Designing a minibinder against DNA polymerase III subunit epsilon

Our target was the epsilon subunit of DNA polymerase III from Halomonas, or possibly one domain of it. Epsilon is the proofreading subunit of the bacterial replicative polymerase. The site combined a short strand, one face of a helix and the loops beside them.

Target sequence: MQLTTRHFSLFGGSLRSLFKRESDRRRLAGSPFEWLFHPYLGEELVALAFRFAPTDPILSVAAVVFNERRVLTQNAWVATLADRHTVARRALRRHQVEHPTPALMAPTAENIATLAEFIGNRPVVGWGLDQTLGPVNRLFDQRLGFELPNAQVDIERLYQRRQKRSSIDPRLAPDLDQALRHARLTPPGATSLLGEASACALLYMRLTRDAALEA

Starting binder, 69 residues: MYDLFDELLKEDGSVPSLELQDNTIIFSISKDSLEKFLERHKKNVKVKEISDGEYLISAKNEKLIVEII

Predicted structure:
Amino acid sequence: MQLTTRHFSLFGGSLRSLFKRESDRRRLAGSPFEWLFHPYLGEELVALAFRFAPTDPILSVAAVVFNERRVLTQNAWVATLADRHTVARRALRRHQVEHPTPALMAPTAENIATLAEFIGNRPVVGWGLDQTLGPVNRLFDQRLGFELPNAQVDIERLYQRRQKRSSIDPRLAPDLDQALRHARLTPPGATSLLGEASACALLYMRLTRDAALEA
Amino acid sequence: MYDLFDELLKEDGSVPSLELQDNTIIFSISKDSLEKFLERHKKNVKVKEISDGEYLISAKNEKLIVEII
């Protein structure tokens, strides 16, 4: 009965995200991006890793497709997004040395659309994804007119839940390297962004297999 | 820094992948791709056959188990 005593409004940011996704879906009906909002019924996921420059509009992305058994390492999208004509040259070179990628692309709608199409409507997985998708979504919204509608798994949260982190000082959150060591995983490519995305996929596989065994 | 994973990924011709078997990460690659990799990197890479079709590749402080598919 009193589901109607007040308007649907309880979690402003969360509710705004839901309204944003529905608004985007309606606006994009009939566009080339409509299918991104369809439910995904397959078994693939996309692991994501990002590196942002501190102050400059430079973003490196690695995305790799995986399933419950394998990281499909040749099915990857890896690039640095920066407009080389407007970004300080020294800032870009520093970023590229610290976070090398095989490609440099201007962050145009066309180039960002290739990333959106690569991800498709598959679930996305990443370390600290709850924190890192905000800036990425602002870029997508600015260039493509929508935020990524994909289901998300933040591996940092999943790992912390499995480690019963409720009793640990929240200021001492582990990083991905610590999580991998605790899981006794030594993924290849520790210094590359693709290697980081692959490591997230492997950690996801490990955590989901462990949960299945406990069930 | 030498990155074994990135160098192996440059070897096209098959669909390489990473698999998790218990605590072991295995990089699957075609025989042709592995042979090309070893020829190009023989000065920097050591290889040891663990069993038929399975190799341990070492470079500096990085090791990787590779399986032929």
């Amino acid at each position: 009965m009193q589901l109607t005593t007040r308007h649907f409004s309880l979690f402003g940011g969360s509710l705004r995200s839901l309204f944003k996704r529905e608004s985007d879906r309606r606006r994009l009906a009939g566009s080339p991006f409509e299918w991104l909002f369809h439910p995904y019924l397959g078994e693939e996921l996309v692991a994501l890793a990002f590196r942002f420059a501190p102050t400059d509009p430079i973003l490196s992305v690695a995305a790799v497709v995986f399933n419950e058994r394998r990281v499909l390492t040749q099915n990857a999208w890896v690039a640095t997004l920066a407009d080389r004509h407007t970004v300080a040259r020294r800032a870009l070179r520093r970023h590229q040395v610290e976070h090398p990628t095989p490609a440099l692309m201007a962050p145009t709608a066309e180039n960002i659309a290739t990333l959106a199409e690569f991800i498709g409507n598959r679930p996305v997985v990443g370390w600290g994804l709850d924190q890192t998708l905000g800036p990425v979504n602002r870029l997508f919204d600015q260039r493509l007119g929508f935020e990524l509608p994909n289901a998300q798994v933040d591996i940092e949260r999943l790992y912390q839940r499995r480690q019963k982190r409720s009793s640990i000082d929240p200021r001492l959150a582990p990083d991905l390297d610590q999580a991998l060591r605790h899981a006794r995983l030594t993924p290849p490519g520790a210094t590359s962004l693709l290697g980081e995305a692959s490591a997230c996929a492997l950690l996801y596989m490990r955590l989901t297999r462990d949960a299945a065994l406990e069930a | 820094m030498y990155d074994l994973f990135d160098e192996l990924l440059k070897e096209d011709g098959s669909v390489p992948s990473l698999e998790l078997q218990d605590n072991t990460i295995i990089f699957s690659i075609s025989k042709d791709s592995l042979e090309k990799f070893l020829e190009r990197h023989k000065k920097n890479v050591k290889v040891k056959e663990i069993s038929d079709g399975e190799y341990l590749i070492s470079a500096k402080n990085e090791k990787l188990i590779v399986e032929i598919i």

At the outset, binder Leu18 paired its backbone with Val71 in the target strand, next to the target's Arg69 and Arg70. Binder Phe5 lay against target Thr73, Pro188, Gly189, Leu194 and Gly195, while binder Leu20 and Ile25 between them covered target Leu185 and the helix around Leu202 and Met205.

All structures and outcomes here were computed rather than measured, with each change judged from a predicted interface. In each round, a script made one or more replacements in the baseline, meaning the best binder so far.

1. We began with p.Ser14Ile, which was predicted to be very harmful. Ser14 sat in a binder loop and only grazed target Gln74, yet with isoleucine the binder could not be placed reliably. So faint a contact hardly explained the loss, though a branched, hydrophobic side chain may have disturbed the loop.

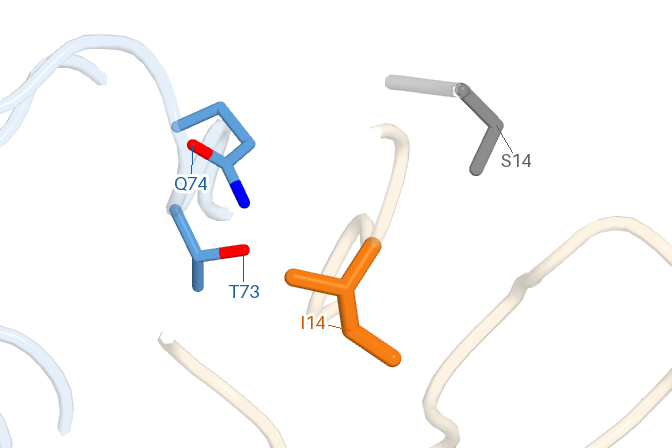
Here p.Ser14Ile is overlaid on the earlier pose, with the old side chain gray, the new one orange, and target Thr73 and Gln74 blue. In every panel, a dashed line is a polar contact in that particular model; the text goes by what most predictions agree on, which may be fewer bonds.

2. The replacement p.Ser28Glu came out as harmless in the prediction, and the baseline stayed. On the binder's second strand, a hydrogen bond to target Arg70 became a salt bridge. The charges matched, but the binder also lost some packing on the target loop from Pro187 to Gly189, which may have offset any benefit.

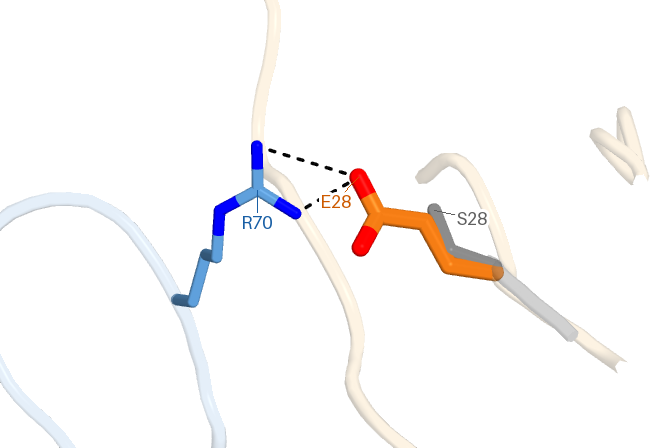
The replacement p.Ser28Glu is shown beside target Arg70.

3. Next came p.Ser17Gln, predicted to be harmful. On the binder's first strand, glutamine kept serine's hydrogen bond and packing with target Arg70 and also reached target Leu72. However, binder Ser28 lost its own bond to that arginine, so the longer side chain may have upset an arrangement shared between neighbours.

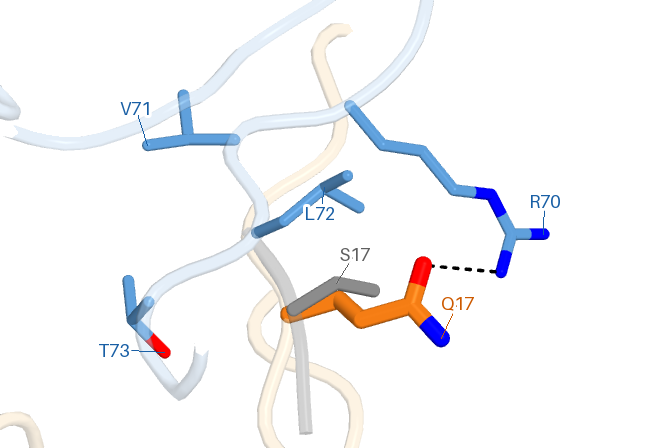
The replacement p.Ser17Gln appears with target Arg70, Val71, Leu72 and Thr73.

4. The pair p.Asp3Phe + p.Phe5Asn was predicted to be severely harmful. Binder Asp3, in a loop, had hydrogen-bonded to target Thr191, and Phe5 had given the binder's first helix a broad packing surface. Afterwards, no dependable pose emerged. Trading that ring for a small polar group was a plausible cause, but neither replacement was tested alone.

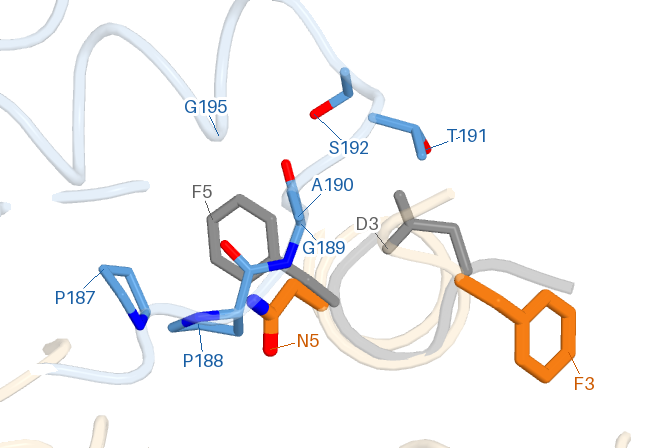
The pair p.Asp3Phe + p.Phe5Asn is overlaid on the earlier pose, near target Pro187 through Ser192 and Gly195.

5. For p.Asp12Ala, the predicted effect was harmful. Neither residue at this binder loop position touched the target consistently, so direct contacts offered no explanation. Binder Ile25, Ser28 and Leu64 each lost a contact, suggesting an indirect effect on the binder's shape or seating.

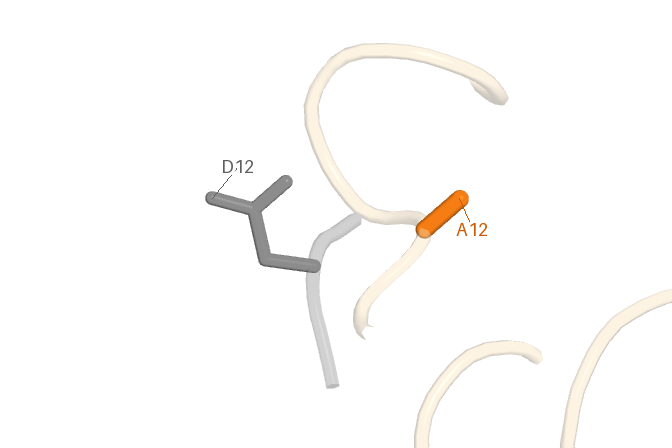
The replacement p.Asp12Ala is shown with the old binder overlaid on the new pose and no target residue near enough to draw.

6. The replacement p.Pro16Gln was predicted to be helpful and entered the baseline. Proline, on the binder's first strand, had made a backbone hydrogen bond to target Thr73 and rested against target Gln74. Glutamine kept that packing and bonded backbone to backbone with both residues. Proline has no amide hydrogen to donate, so the gain may have come more from the backbone than from the side chain. Binder Asp6 also gained bonds to the backbone of target Thr191 and Ser192.

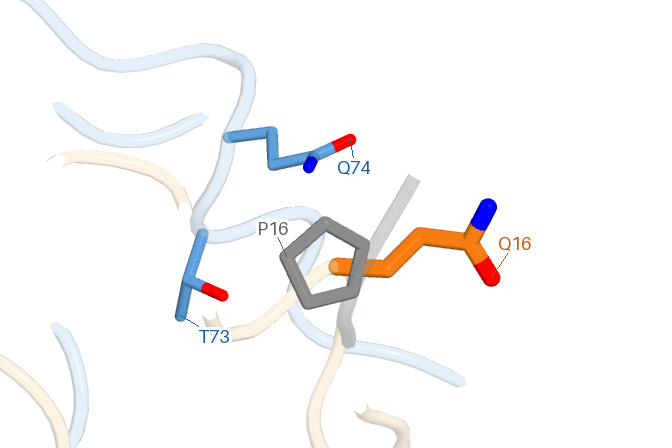
The replacement p.Pro16Gln is drawn with target Thr73 and Gln74.

7. With p.Glu19Tyr, the prediction was for a harmless change, which was not kept. This first-strand position gave up salt bridges to target Arg69 and Arg70 but still lay against Arg70. Binder Glu67 picked up a salt bridge to that arginine, perhaps compensating.

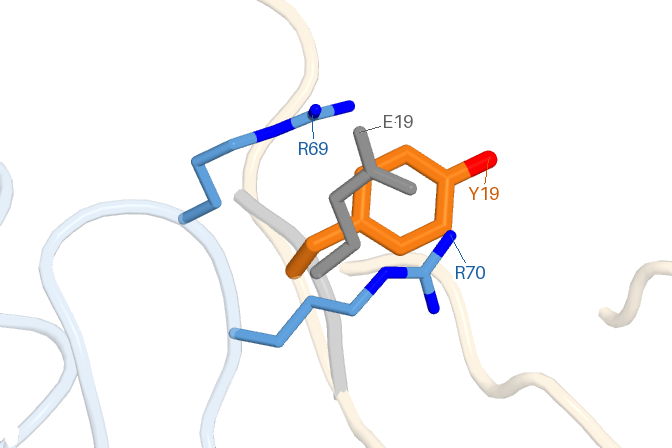
The replacement p.Glu19Tyr is shown with target Arg69 and Arg70.

8. The replacement p.Tyr2Phe was predicted to be harmless and left the baseline in place. Neither ring, in the binder's opening loop, made lasting contact with the target, so the hydroxyl apparently contributed little.

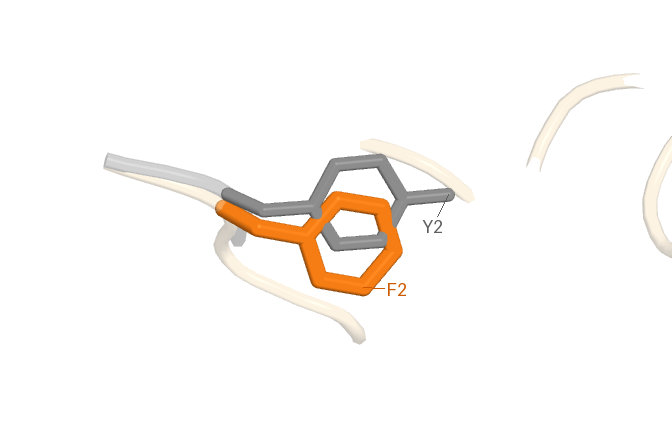
The replacement p.Tyr2Phe appears with no target residue close enough to draw.

9. Then came p.Leu9Pro, with a harmful predicted effect. Leucine in the binder's first helix had leaned on target Thr73, whereas proline held no contact. Proline also tends to distort helices, which could explain why nearby binder Asp6 lost its hydrogen bonds to target Ser192.

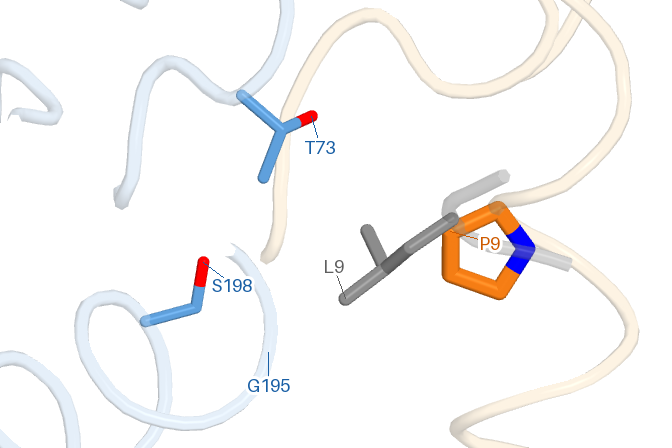
The replacement p.Leu9Pro is drawn with target Thr73, Gly195 and Ser198.

10. The prediction for p.Leu20Pro was helpful, and this design became the baseline. Leucine on the binder's first strand had touched target Leu185, Met205, Arg206 and Arg209, with a backbone hydrogen bond to the last. Proline kept only Arg206. But the binder shifted, bringing its Leu9 onto target Leu194 and Ser198. The benefit may therefore have come from the new seating, which local contacts alone would not have suggested.

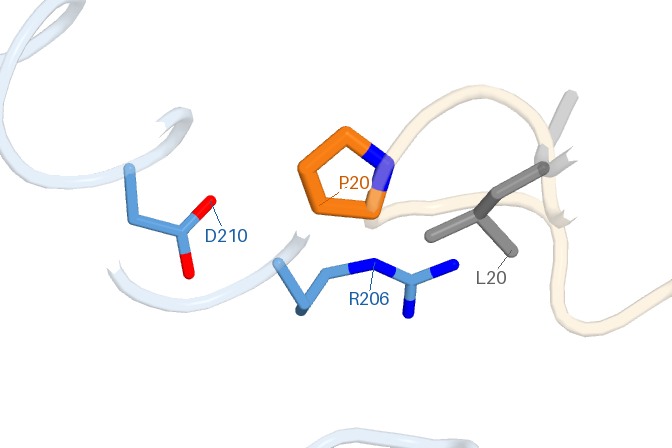
The replacement p.Leu20Pro is shown near target Arg206 and Asp210, with the old binder overlaid on the new pose.

11. Together, p.Ser14Tyr + p.Val15Ile were predicted to be very harmful. In this binder loop, tyrosine lost serine's hydrogen bond to target Arg70 while lying against Arg70 and Leu72. Isoleucine kept the backbone pairing with target Val71 and added packing on Val71, Thr73 and Leu202. Meanwhile, binder Glu11 and Gly13 lost backbone bonds to the target. The extra bulk may have displaced the loop, though neither replacement could be singled out.

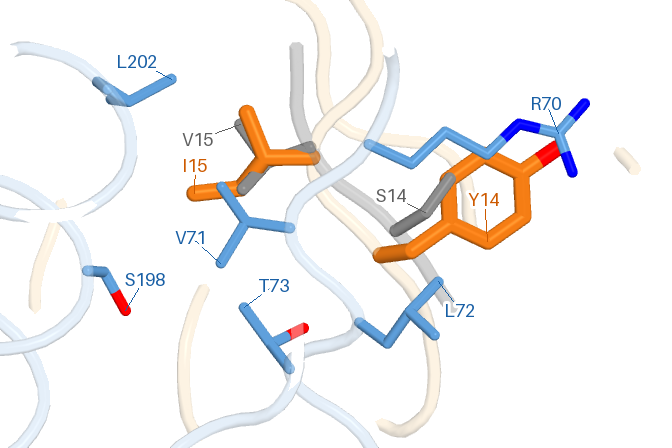
The pair p.Ser14Tyr + p.Val15Ile appears with target Arg70 through Thr73, Ser198 and Leu202.

12. The combination p.Pro20Ala + p.Gln21Ile was harmful in the prediction. On the binder's first strand, alanine only brushed target Arg206, where proline had packed, and isoleucine lost glutamine's backbone hydrogen bond to target Arg184. The pose moved as well, and either replacement could have been responsible.

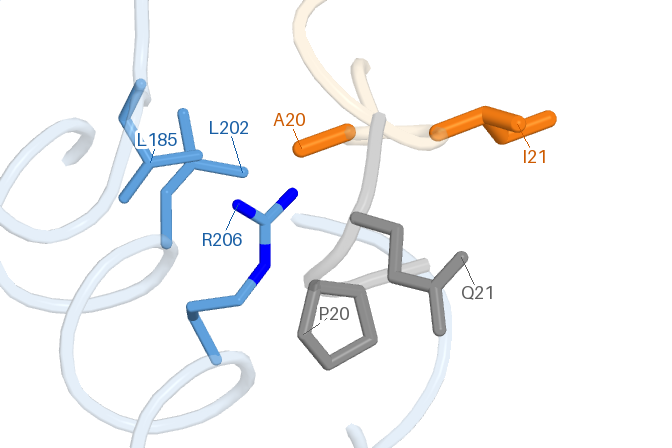
The pair p.Pro20Ala + p.Gln21Ile is shown near target Leu185, Leu202 and Arg206, with the old binder overlaid on the new pose.

13. The replacement p.Asp3Asn was predicted to be harmful. Aspartate in the binder's opening loop had by now only skimmed target Gly189 and Thr191, whereas asparagine hydrogen-bonded to the backbone of target Pro188 and Gly189. However, the binder shifted, and its Leu9 left target Leu194 and Ser198. Such losses may have outweighed the new bonds.

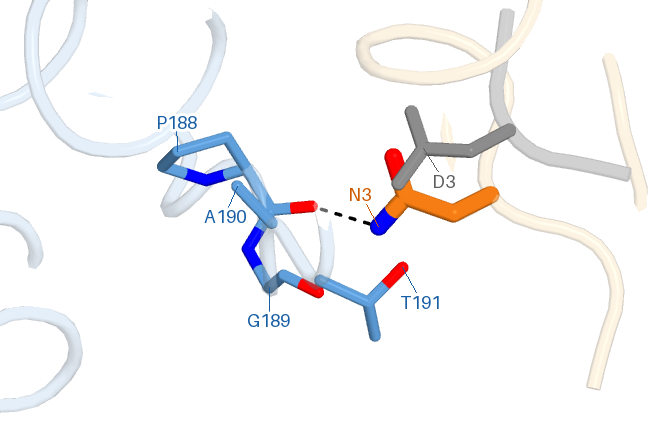
The replacement p.Asp3Asn is drawn with target Pro188, Gly189, Ala190 and Thr191.

14. For p.Val15Met + p.Ser28Glu, the predicted result was strongly harmful. Methionine kept the binder loop's backbone pairing with target Val71 and added packing there and on target Ser198 and Leu202. Glutamate formed a salt bridge with target Arg70, while binder Ser14 and Glu67 lost their bonds to it. Since p.Ser28Glu had been tolerated in round 2, bulk at position 15 was the likelier cause, although the baselines differed.

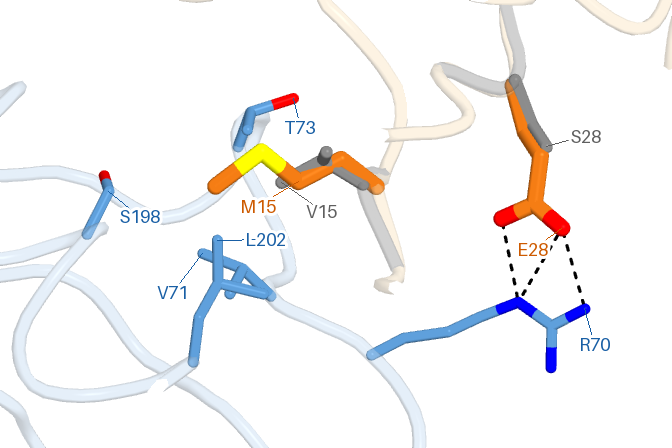
The pair p.Val15Met + p.Ser28Glu appears with target Arg70, Val71, Thr73, Ser198 and Leu202.

15. The pair p.Asp3Asn + p.Glu19Tyr was predicted to be helpful, and both entered the baseline. Binder Asn3 again bonded to the backbone of target Pro188 and Gly189. Binder position 19 exchanged a salt bridge, by then with target Arg209, for packing on target Arg70, whose flat charged group can suit an aromatic ring. The pose shifted, and binder Phe5 and Asp6 met target Ala190. Asparagine alone had hurt this same baseline, so tyrosine made the difference in its company. Yet tyrosine had brought no gain in round 7, suggesting that its value depended on the surrounding sequence.

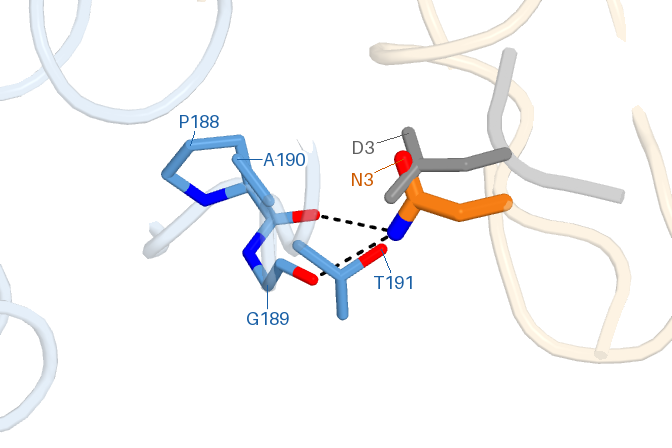
Of the pair, p.Asp3Asn is shown, with target Pro188 through Thr191.

16. The prediction for p.Asn23Asp + p.Ser28Glu was harmless, and neither was kept. Binder loop position 23 held target Thr186 through its backbone, which aspartate did equally well. Binder Glu28 replaced a hydrogen bond to target Arg70 with a salt bridge, but binder Ser17 and Glu67 lost their bonds to it. The arginine seemed merely to have changed partners.

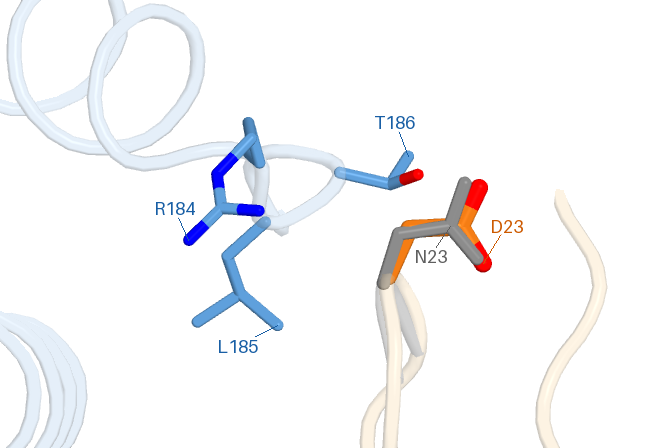
Of the pair, p.Asn23Asp is shown, with target Arg184, Leu185 and Thr186.

17. The replacement p.Asp6Glu was predicted to be harmless, and the baseline stood. From the binder's first helix, either acid lay against target Ala190, Thr191 and Ser192 and bonded to the backbone of the latter two. Glutamate lost one further hydrogen bond to target Thr191, but the loop apparently accommodated its extra length.

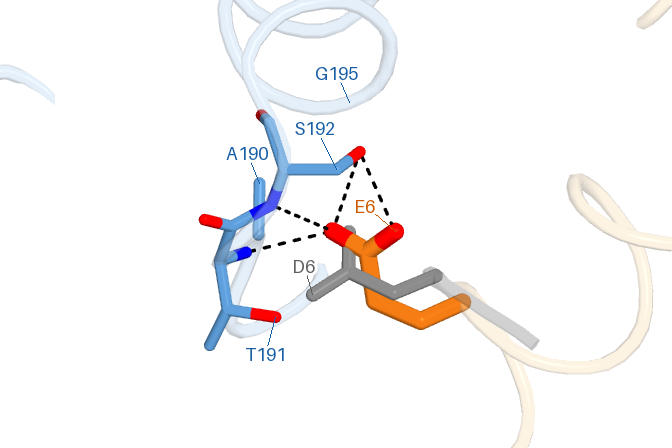
The replacement p.Asp6Glu is drawn with target Ala190, Thr191, Ser192 and Gly195.

The best design was thus the one from round 15, carrying p.Asp3Asn + p.Pro16Gln + p.Glu19Tyr + p.Leu20Pro. Its interface was modelled with confidence and predicted to be far better than the starting one.

Final sequence: MYNLFDELLKEDGSVQSLYPQDNTIIFSISKDSLEKFLERHKKNVKVKEISDGEYLISAKNEKLIVEII

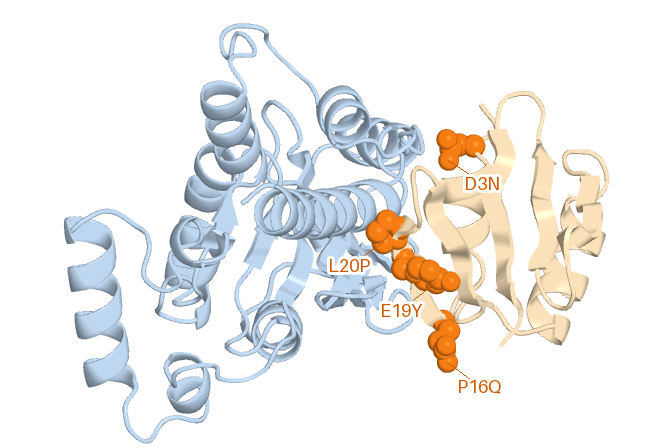
The final complex is shown with the target pale blue, the binder pale orange and the side chains that differ from the start as orange spheres.

So what did this target want from a binder? Along the target's strand and adjoining loop, the predictions favored backbone hydrogen bonding, with binder Leu18 paired to target Val71, and glutamine over proline at binder position 16. Around target Arg70, they favored small hydrogen-bonding residues at binder positions 17 and 28, alongside Tyr19 and Glu67. Another acid at position 28 brought no gain.

For the target stretch from Pro188 to Gly195, the favored binder offered an aromatic Phe5, either acid at position 6 and a hydrophobic Leu9 in an unbroken helix. Its Asn3 was favored only together with Tyr19. The nonpolar binder residues Pro20 and Ile25 covered target Leu185 and Leu202, although Ile25, like Leu18 and Glu67, was never varied.

The predictions went against binders with proline at position 9, alanine at 12, glutamine at 17 or larger side chains at 14 and 15. They also went against those lacking Phe5 or giving up Pro20, though these two findings and that for position 15 rested on paired replacements. Added local contacts often accompanied a poorer prediction, so each side chain had to be judged by how the whole binder sat on the target.